A binder at this site on SerB, a phosphoserine phosphatase from Lactobacillales, had to cover a chemically mixed surface. Helices presented acidic side chains among hydrophobic and basic ones, next to a strand and loops with exposed backbone. Covering such polar groups costs them their water, so they generally need new partners in return.

Target sequence: MKKVKGLLVMDVDSTLIMEEGIDLLGEEAGVGEQVASITERAMRGELDFEEALRERVALLKGLPETVLDTILGRIHFTPGAKELVAELHKRGYKVAVVSGGFHQTVDILAERLNLDYVKANHLEIINGKLTGRVLGE

Starting nanobody sequence: QVKLQESGGGLVQPGESLTLSCAVSVRIGTINGMGWYRQAPGKQREMVASIFKSGYENYLDSVKGRFTVSRDNTKNTVKLQMNSLKPEDTAIYYCNARIYRGSLSEQYWGQGTQVTVSS

Backbone model:
């Protein structure tokens, strides 16, 4: 049994995939400009990133859970991403990703890339619809 | 703390069917994904079929249409119905669960069950 040599920690959005997940959700909800405005305010220091996340997710309230499947179909892996992970595994590393996105989509992407660990947020989903809340931890 | 208990492997002839079953027990955490991977001698382990809490299903292309994954969230059981088995399906099949606690998710594995399709 091979020993693990180390742990490589990577970002997902704009690193292993070419898209930003929250932007895709905003487009599907018809609130892309509002999402961009909140992001811009956070970049100016008017909101911290946790506050910005909560405000952006609040705009998604009422979307059917199936929107998550829709955006998964729009995501493209950065060229070479699967091969990089495979090579790191061959060298005895485990690969973790940190994402500002949500386990509901990121864990599926992690399976596709054969990633070992995911750190992400949770979307609250009740009766098949997004509640507009992020569940902590 | 996490236990995965597999059953249902065996020796069959081409064209026959098998059902694999796995019970997943966890004291702390939420089971997000459950599924099946396989490893033939000298090959890397590959995902065969998986199903997430949302209902999202993934299948290896070569088994699509022949294999069906299902889960029972009350019992935390995942099953793999394998129909029209071929010699190429011969492998050790591992139950897999993706479990998150707080913001971190990670994978857990069963001990594996042998499936052999003799030509």
């Amino acid at each position: 049994m091979k020993k693990v040599k180390g742990l490589l920690v990577m970002d997902v959005d704009s690193t292993l995939i070419m898209e930003e997940g929250i932007d895709l959700l905003g487009e599907e909800a018809g609130v892309g400009e509002q999402v961009a405005s909140i992001t811009e305010r956070a970049m100016r220091g008017e909101l911290d990133f946790e506050e910005a996340l909560r405000e952006r997710v609040a705009l998604l309230k009422g979307l059917p859970e199936t929107v998550l499947d829709t955006i998964l179909g729009r995501i493209h892996f950065t060229p070479g991403a699967k091969e990089l992970v495979a090579e790191l595994h061959k060298r005895g590393y485990k690969v973790a990703v940190v994402s500002g996105g949500f386990h509901q989509t990121v864990d599926i992407l992690a399976e596709r890339l054969n990633l070992d660990y995911v750190k992400a947020n949770h979307l609250e989903i009740i009766n098949g619809k997004l509640t507009g809340r992020v569940l902590g931890e | 703390q996490v236990k995965l208990q597999e059953s249902g492997g065996g020796l069959v002839q081409p064209g026959e069917s098998l059902t694999l079953s796995c019970a997943v027990s966890v004291r702390i955490g939420t089971i997000n994904g459950m599924g099946w991977y396989r490893q033939a001698p000298g090959k890397q382990r590959e995902m065969v079929a998986s199903i997430f809490k949302s209902g999202y299903e993934n299948y290896l292309d070569s088994v699509k249409g022949r294999f069906t994954v299902s889960r029972d969230n009350t019992k935390n059981t995942v099953k793999l119905q394998m129909n029209s088995l071929k010699p190429e399906d011969t492998a050790i099949y591992y139950c897999n669960a993706r479990i998150y606690r707080g913001s971190l998710s990670e994978q857990y594995w069963g001990q594996g069950t042998q499936v052999t399709v003799s030509s």

Residues were numbered sequentially along each chain, not by an antibody scheme. All structures and effects described here were computed, not measured. Each mutant added one substitution to the best design so far and was compared with it.

## Arg98→Glu

The binder's Arg98, in CDR3, rested against the target's Glu111. Under Arg98→Glu, predicted affinity moved sharply downward. The mutant had no reliable modelled pose, so its contacts were unknown. Placing a carboxylate near the acidic Glu111 probably turned attraction into repulsion. Arg98 was kept.

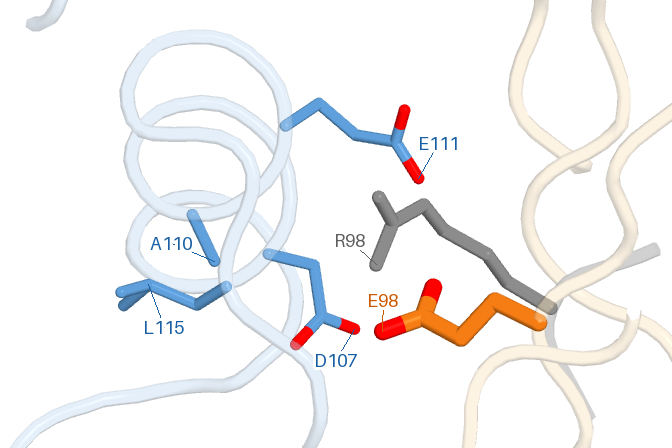
Arg98→Glu near target Asp107 and Glu111, with the old side chain gray, the new one orange and the target's residues blue. Dashes in these pictures mark polar contacts in a single prediction; only those that persist from model to model count as bonds in the text.

## Ser105→Asn

Ser105, in CDR3, hydrogen-bonded to target Asp107 and paired backbone to backbone with target Val118. With Asn here, computed affinity fell far below that of the best design so far. No trustworthy pose emerged. The larger amide may not have fitted where the small hydroxyl did, and Ser105 stayed.

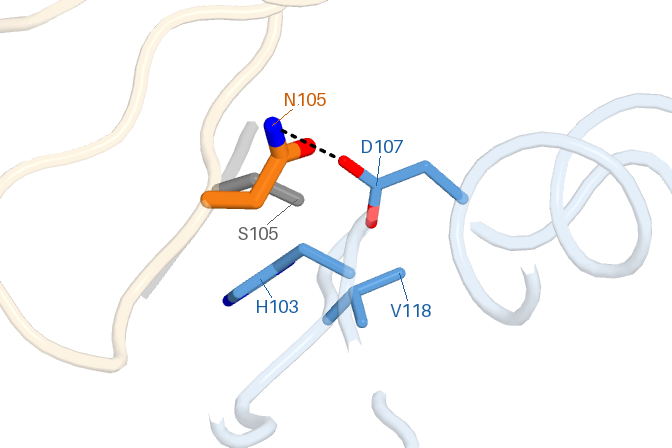
Ser105→Asn with target His103, Asp107 and Val118.

## Ser103→Gly

In CDR3, Ser103 hydrogen-bonded to target Lys119, used its backbone to bond with target His103 and Ala120, and touched target Glu137. Taken on its own, Ser103→Gly appeared binding-neutral in the prediction. Glycine only grazed the target, while the binder's Ser54 gained contact with target Glu65. The contacts did not explain why the lost bonds cost so little. Ser103 remained.

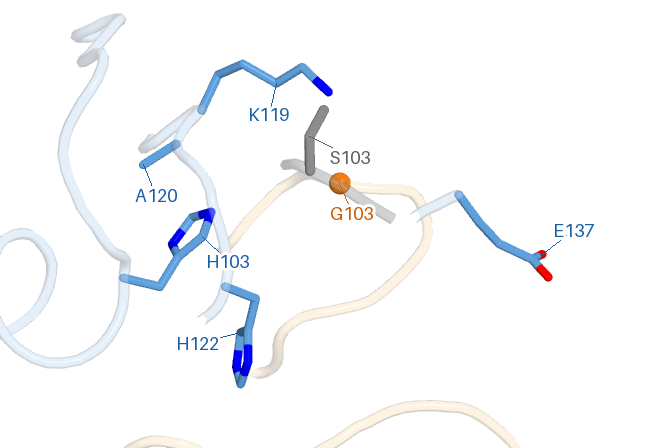
Ser103→Gly with target His103, Lys119, Ala120 and Glu137.

## Leu104→Met

Leu104, also in CDR3, lightly brushed target His103 and the stretch from Tyr117 to Lys119. Under Leu104→Met, modelled affinity hardly moved. Methionine packed against target Val118 and Lys119, the binder's Arg98 shifted from target Glu111 to Asp107, and its Ser103 lost target Glu137. These changes may have offset one another, and methionine was not adopted.

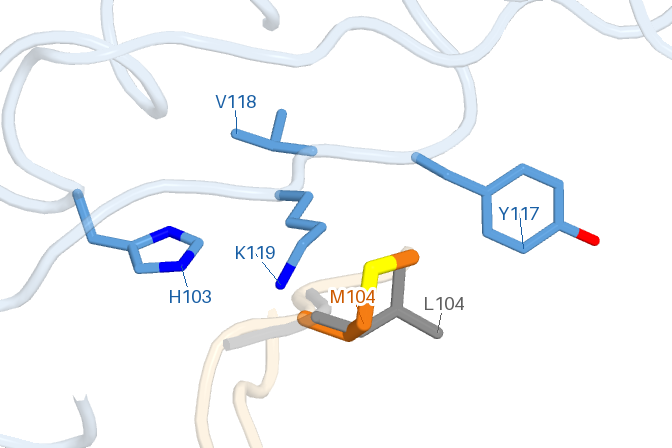
Leu104→Met with target His103, Tyr117, Val118 and Lys119.

## Gln107→Lys

The binder's Gln107, in CDR3, hydrogen-bonded to the backbone of target Leu115. With Lys in its place, predicted affinity rose far above that of the best design so far.

Lysine formed a salt bridge with target Glu111, a hydrogen bond with Asn114 and a backbone pairing with Asp116. The binder's framework Tyr37 gained hydrogen bonds to Glu111 and contact with Asn114, although Ser50 lost its hydrogen bond to Glu111 and Arg98 its packing there. A long, positive side chain probably suited this acidic patch and helped seat the framework against it. Lys107 was carried forward.

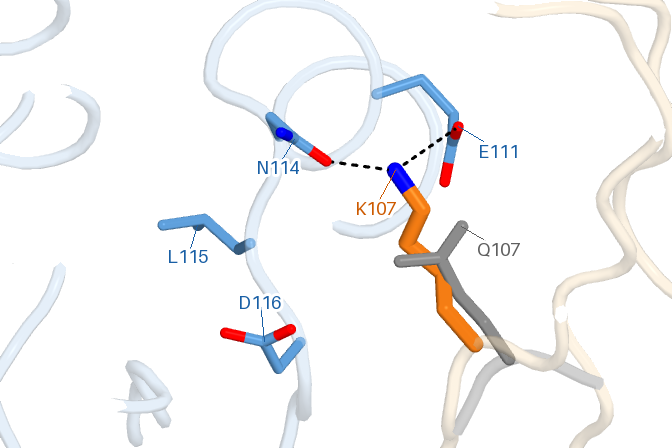
Gln107→Lys with target Glu111, Asn114, Leu115 and Asp116.

## Ser50→Leu

Ser50, in CDR2, now simply lay against target Glu111. By itself, Ser50→Leu appeared to strongly disfavor predicted binding. Leucine still touched Glu111, but the binder's Tyr56 and Asn58 both lost hydrogen bonds to target Arg112. A bulky hydrophobic group beside the carboxylate may have displaced CDR2. Ser50 was retained.

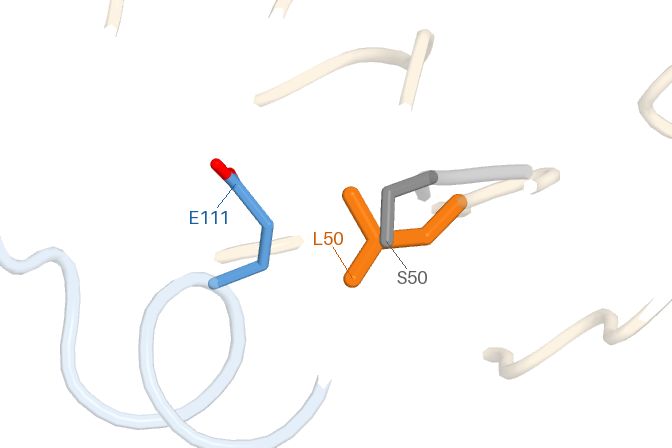
Ser50→Leu beside target Glu111.

## Leu104→Thr

In the best design so far, Leu104 leaned on target Lys119. Under Leu104→Thr, computed affinity stayed about level. The shorter threonine made only glancing contact with target His103, Val118 and Lys119. Since methionine had also been neutral, packing here probably contributed little. Leucine stayed.

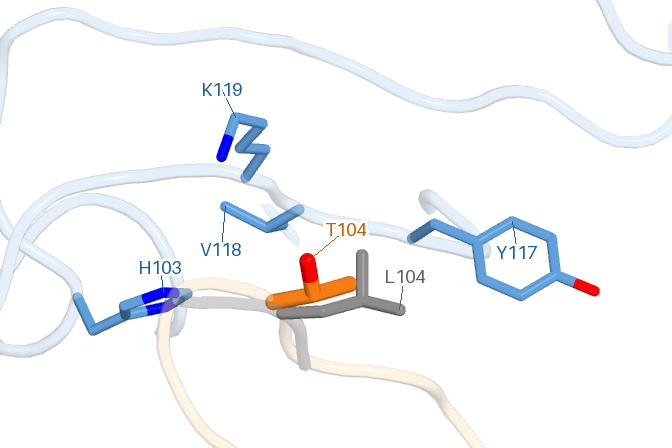
Leu104→Thr with target His103, Val118 and Lys119.

## Tyr100→Leu

Tyr100, in CDR3, packed against target His122. The Leu mutant had higher predicted affinity than the best design so far. Leucine kept that contact and added target His103, suggesting that a smaller, branched side chain nestled against the two histidines better than a flat ring. Leu100 was carried forward alongside Lys107.

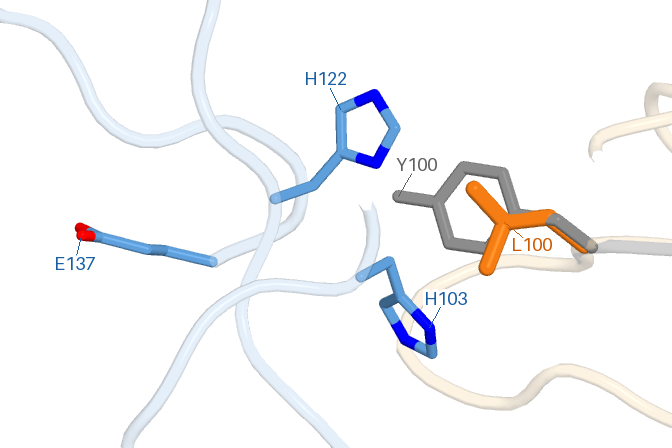
Tyr100→Leu with target His103 and His122.

## Phe52→Ile

The CDR2 residue Phe52 covered Asp107, Ile108 and Glu111 on a target helix. Considered alone, Phe52→Ile appeared to weaken modelled binding. Isoleucine reached only Ile108. The binder's Asn58 also lost its bond to the Ile108 backbone, and Leu100 lost target His122. The broad ring probably spanned the helix face in a way isoleucine could not, and Phe52 was kept.

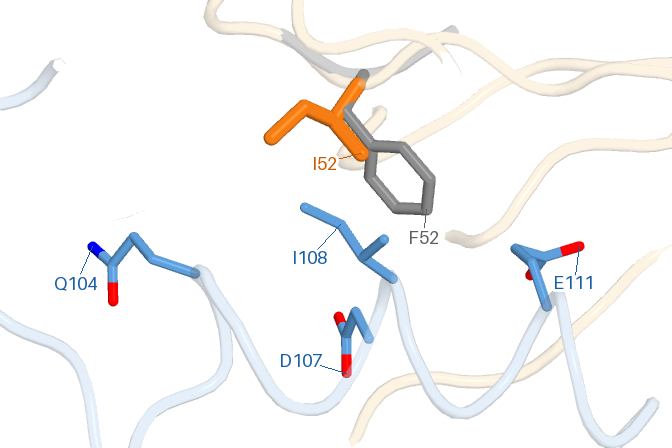
Phe52→Ile with target Asp107, Ile108 and Glu111.

## Lys107→Arg

The binder's Lys107 made a salt bridge to target Glu111 and bonded to Asn114 and the Asp116 backbone. Under Lys107→Arg, predicted affinity was essentially unchanged. Arginine formed its salt bridge with target Asp116 instead and hydrogen-bonded along Asn114 and Leu115, while the binder's Gln44 reached target Ala86. Either positive residue could apparently find an acidic partner here. Lysine remained.

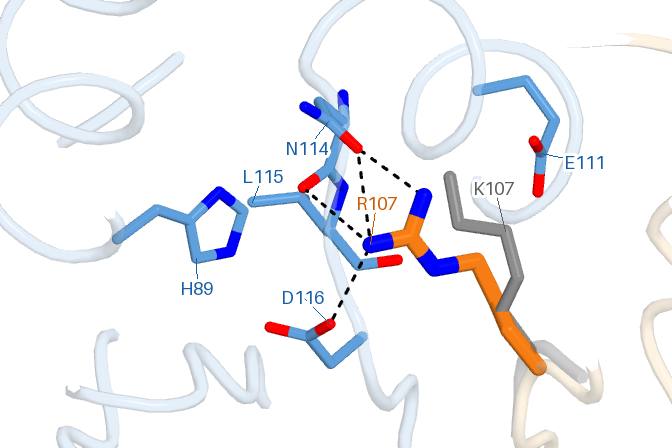
Lys107→Arg with target Glu111, Asn114, Leu115 and Asp116.

## Ser54→Asn

Ser54, in CDR2, just grazed target Glu65. With Asn here, computed affinity roughly matched that of the best design so far. Asparagine only skimmed target Glu65 and Asp69, and the binder's Leu100 lost contact with target His122. The position was probably too peripheral to matter much, and serine stayed.

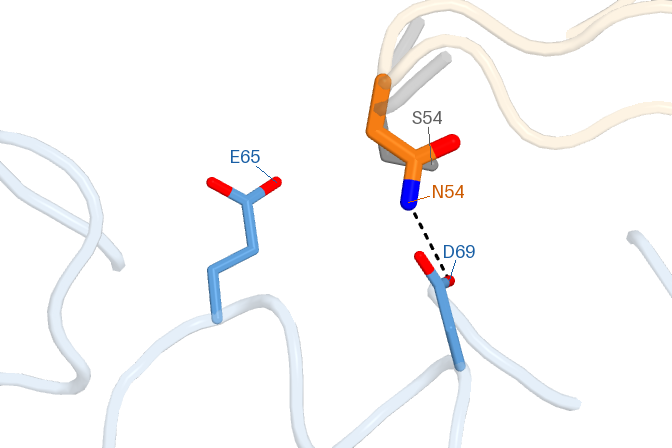
Ser54→Asn near target Glu65 and Asp69.

## Ser50→Thr

The binder's Ser50 sat against target Glu111. On its own, Ser50→Thr appeared neutral for predicted binding. Threonine kept the contact and, unlike leucine, cost no neighboring hydrogen bonds. This suggested room for a small polar residue, even with an extra methyl group. Threonine was not adopted.

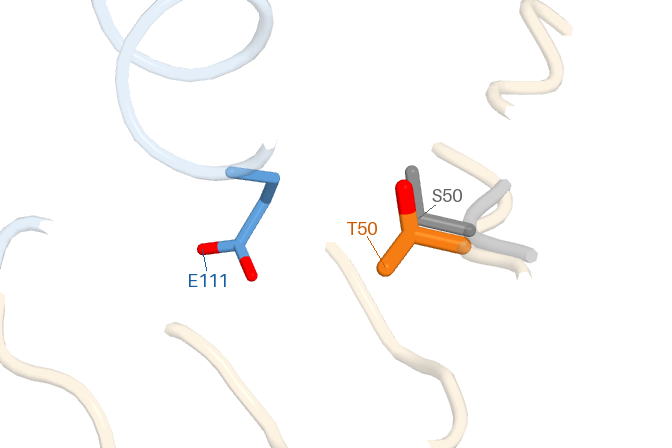
Ser50→Thr beside target Glu111.

## Ser103→Tyr

The binder's Ser103 hydrogen-bonded to target Lys119 and, through its backbone, to target His103 and Ala120. Under Ser103→Tyr, modelled affinity showed no real movement. Tyrosine kept both backbone bonds, gave up Lys119 and packed against target Gly136. The ring apparently found room without adding net benefit, so serine was kept.

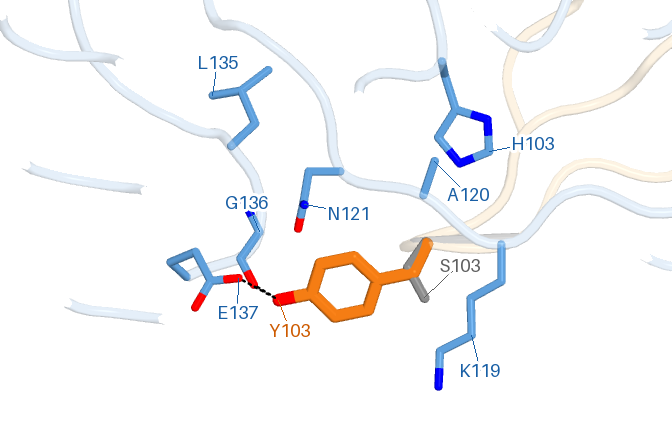
Ser103→Tyr with target His103, Lys119, Ala120 and Gly136.

## Ser103→Leu

This mutant replaced the same serine, the partner of target His103, Lys119 and Ala120. Its predicted affinity was on a par with the best design so far. Leucine likewise kept the backbone bonds and traded Lys119 for target Gly136, while the binder's Gln44 touched target Ala86. With glycine, tyrosine and leucine all tolerated, side-chain identity seemed unimportant here. Ser103 stayed.

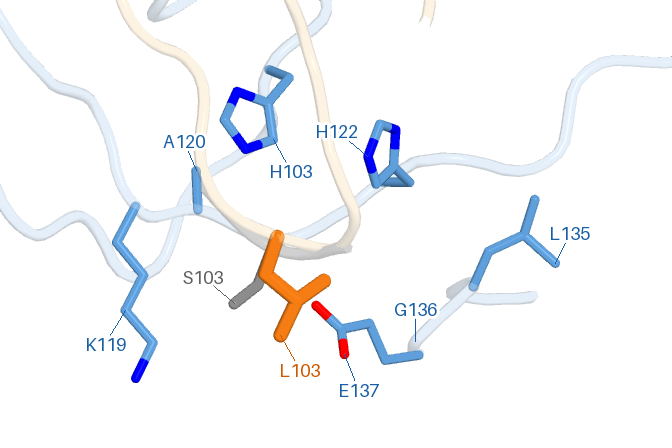
Ser103→Leu with target His103, Lys119, Ala120 and Gly136.

## Ser105→Thr

The binder's Ser105 still bonded to target Asp107 and the Val118 backbone. Taken alone, Ser105→Thr appeared to leave computed binding unchanged. Threonine preserved both bonds and added packing against target His103 and Asp107. It probably succeeded where asparagine had not because it kept a hydroxyl at the same reach. With no clear gain, serine remained.

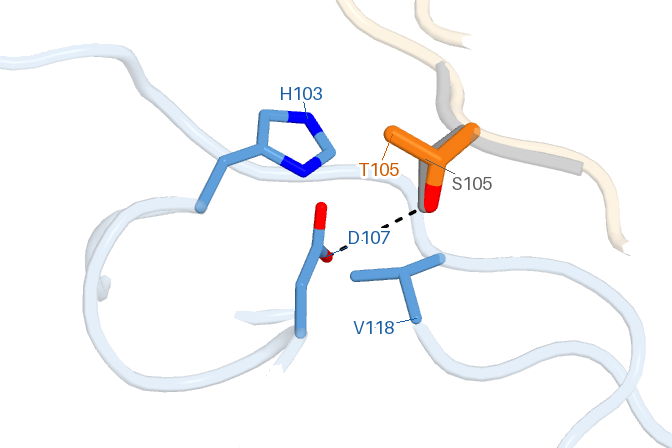
Ser105→Thr with target His103, Asp107 and Val118.

## Asn58→Leu

Asn58, in CDR2, hydrogen-bonded to target Arg112 and the backbone of target Ile108. Under Asn58→Leu, predicted affinity held about steady. Leucine packed against both residues instead, while the binder's Tyr56 lost its bond to Arg112 and Ser50 its contact with target Glu111. Hydrophobic packing may have made up for the missing bonds. Asn58 was retained.

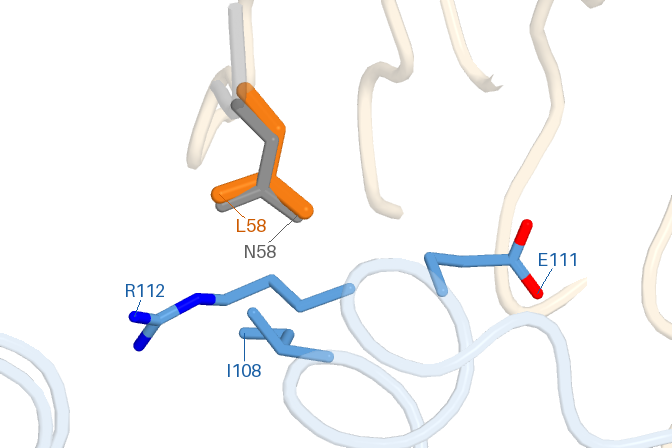
Asn58→Leu with target Ile108, Glu111 and Arg112.

## Ser105→Tyr

The binder's Ser105 linked target Asp107 on the helix with Val118 on the strand. With Tyr there, modelled affinity dropped far below that of the best design so far. The complex could not be placed with confidence. Tyrosine carries a hydroxyl too, but on a large ring that probably could not fit. Serine was kept.

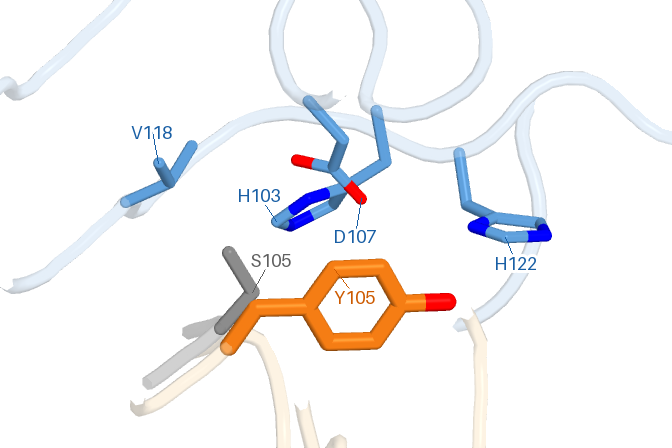
Ser105→Tyr with target His103, Asp107 and Val118.

## Ser105→Arg

This substitution again replaced the serine bonded to target Asp107 and Val118. In isolation, Ser105→Arg appeared to disfavor predicted binding heavily.

Arginine kept the Val118 pairing, bonded to the Asp107 backbone and formed a salt bridge with target Glu111, which the binder's Arg98 also now packed against. However, three CDR2 contacts disappeared: Ser50 with target Glu111, Tyr56 with target Leu72, and Asn58 with the target's Ile108 backbone. The long side chain probably pushed the binder out of position, at a cost the salt bridge could not repay. Ser105 stayed.

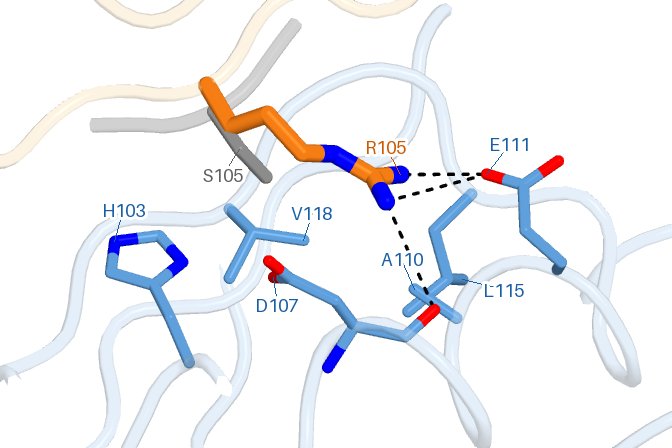
Ser105→Arg with target Asp107, Glu111 and Val118.

## The resulting design

The best design overall combined Gln107→Lys and Tyr100→Leu. Its interface was modelled with confidence, and its predicted binding was far better than that of the starting nanobody.

Final sequence: QVKLQESGGGLVQPGESLTLSCAVSVRIGTINGMGWYRQAPGKQREMVASIFKSGYENYLDSVKGRFTVSRDNTKNTVKLQMNSLKPEDTAIYYCNARILRGSLSEKYWGQGTQVTVSS

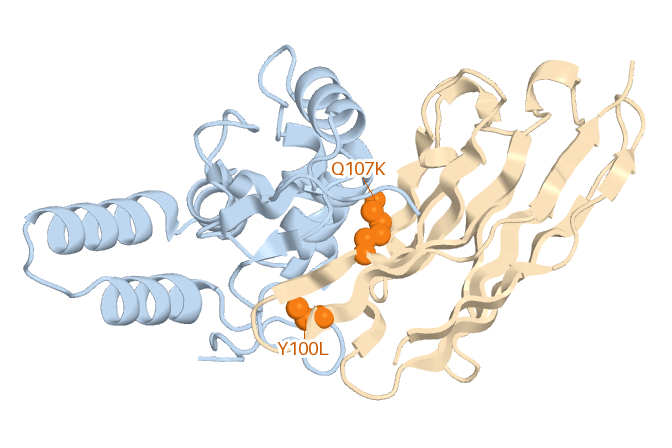
The whole final complex, with the target pale blue, the binder pale orange and the side chains that differ from the start shown as orange spheres.

## What the target wanted

The predictions favored positive charge around target Glu111 and Asp116, supplied by Lys or Arg at binder position 107 and Arg at 98. In the final model, Lys107 and Arg98 both formed salt bridges with Glu111, and the binder's Tyr37 and Asn96 added hydrogen bonds to it. Backbone pairing from CDR3 to target Asp116, Val118 and Ala120 ran alongside this cluster.

Fit mattered elsewhere on the binder. The predictions favored a small hydroxyl residue, Ser or Thr, at 105 facing target Asp107 and at 50 facing target Glu111. They preferred the ring of Phe52 across the helix, and Leu100 against target His103 and His122. Binder positions 54, 58, 103 and 104 tolerated the substitutions tried, without gain.

The choices to avoid, by these predictions, were an acid at 98, Leu at 50, Ile at 52 and anything larger than threonine at 105, even when it offered a new salt bridge.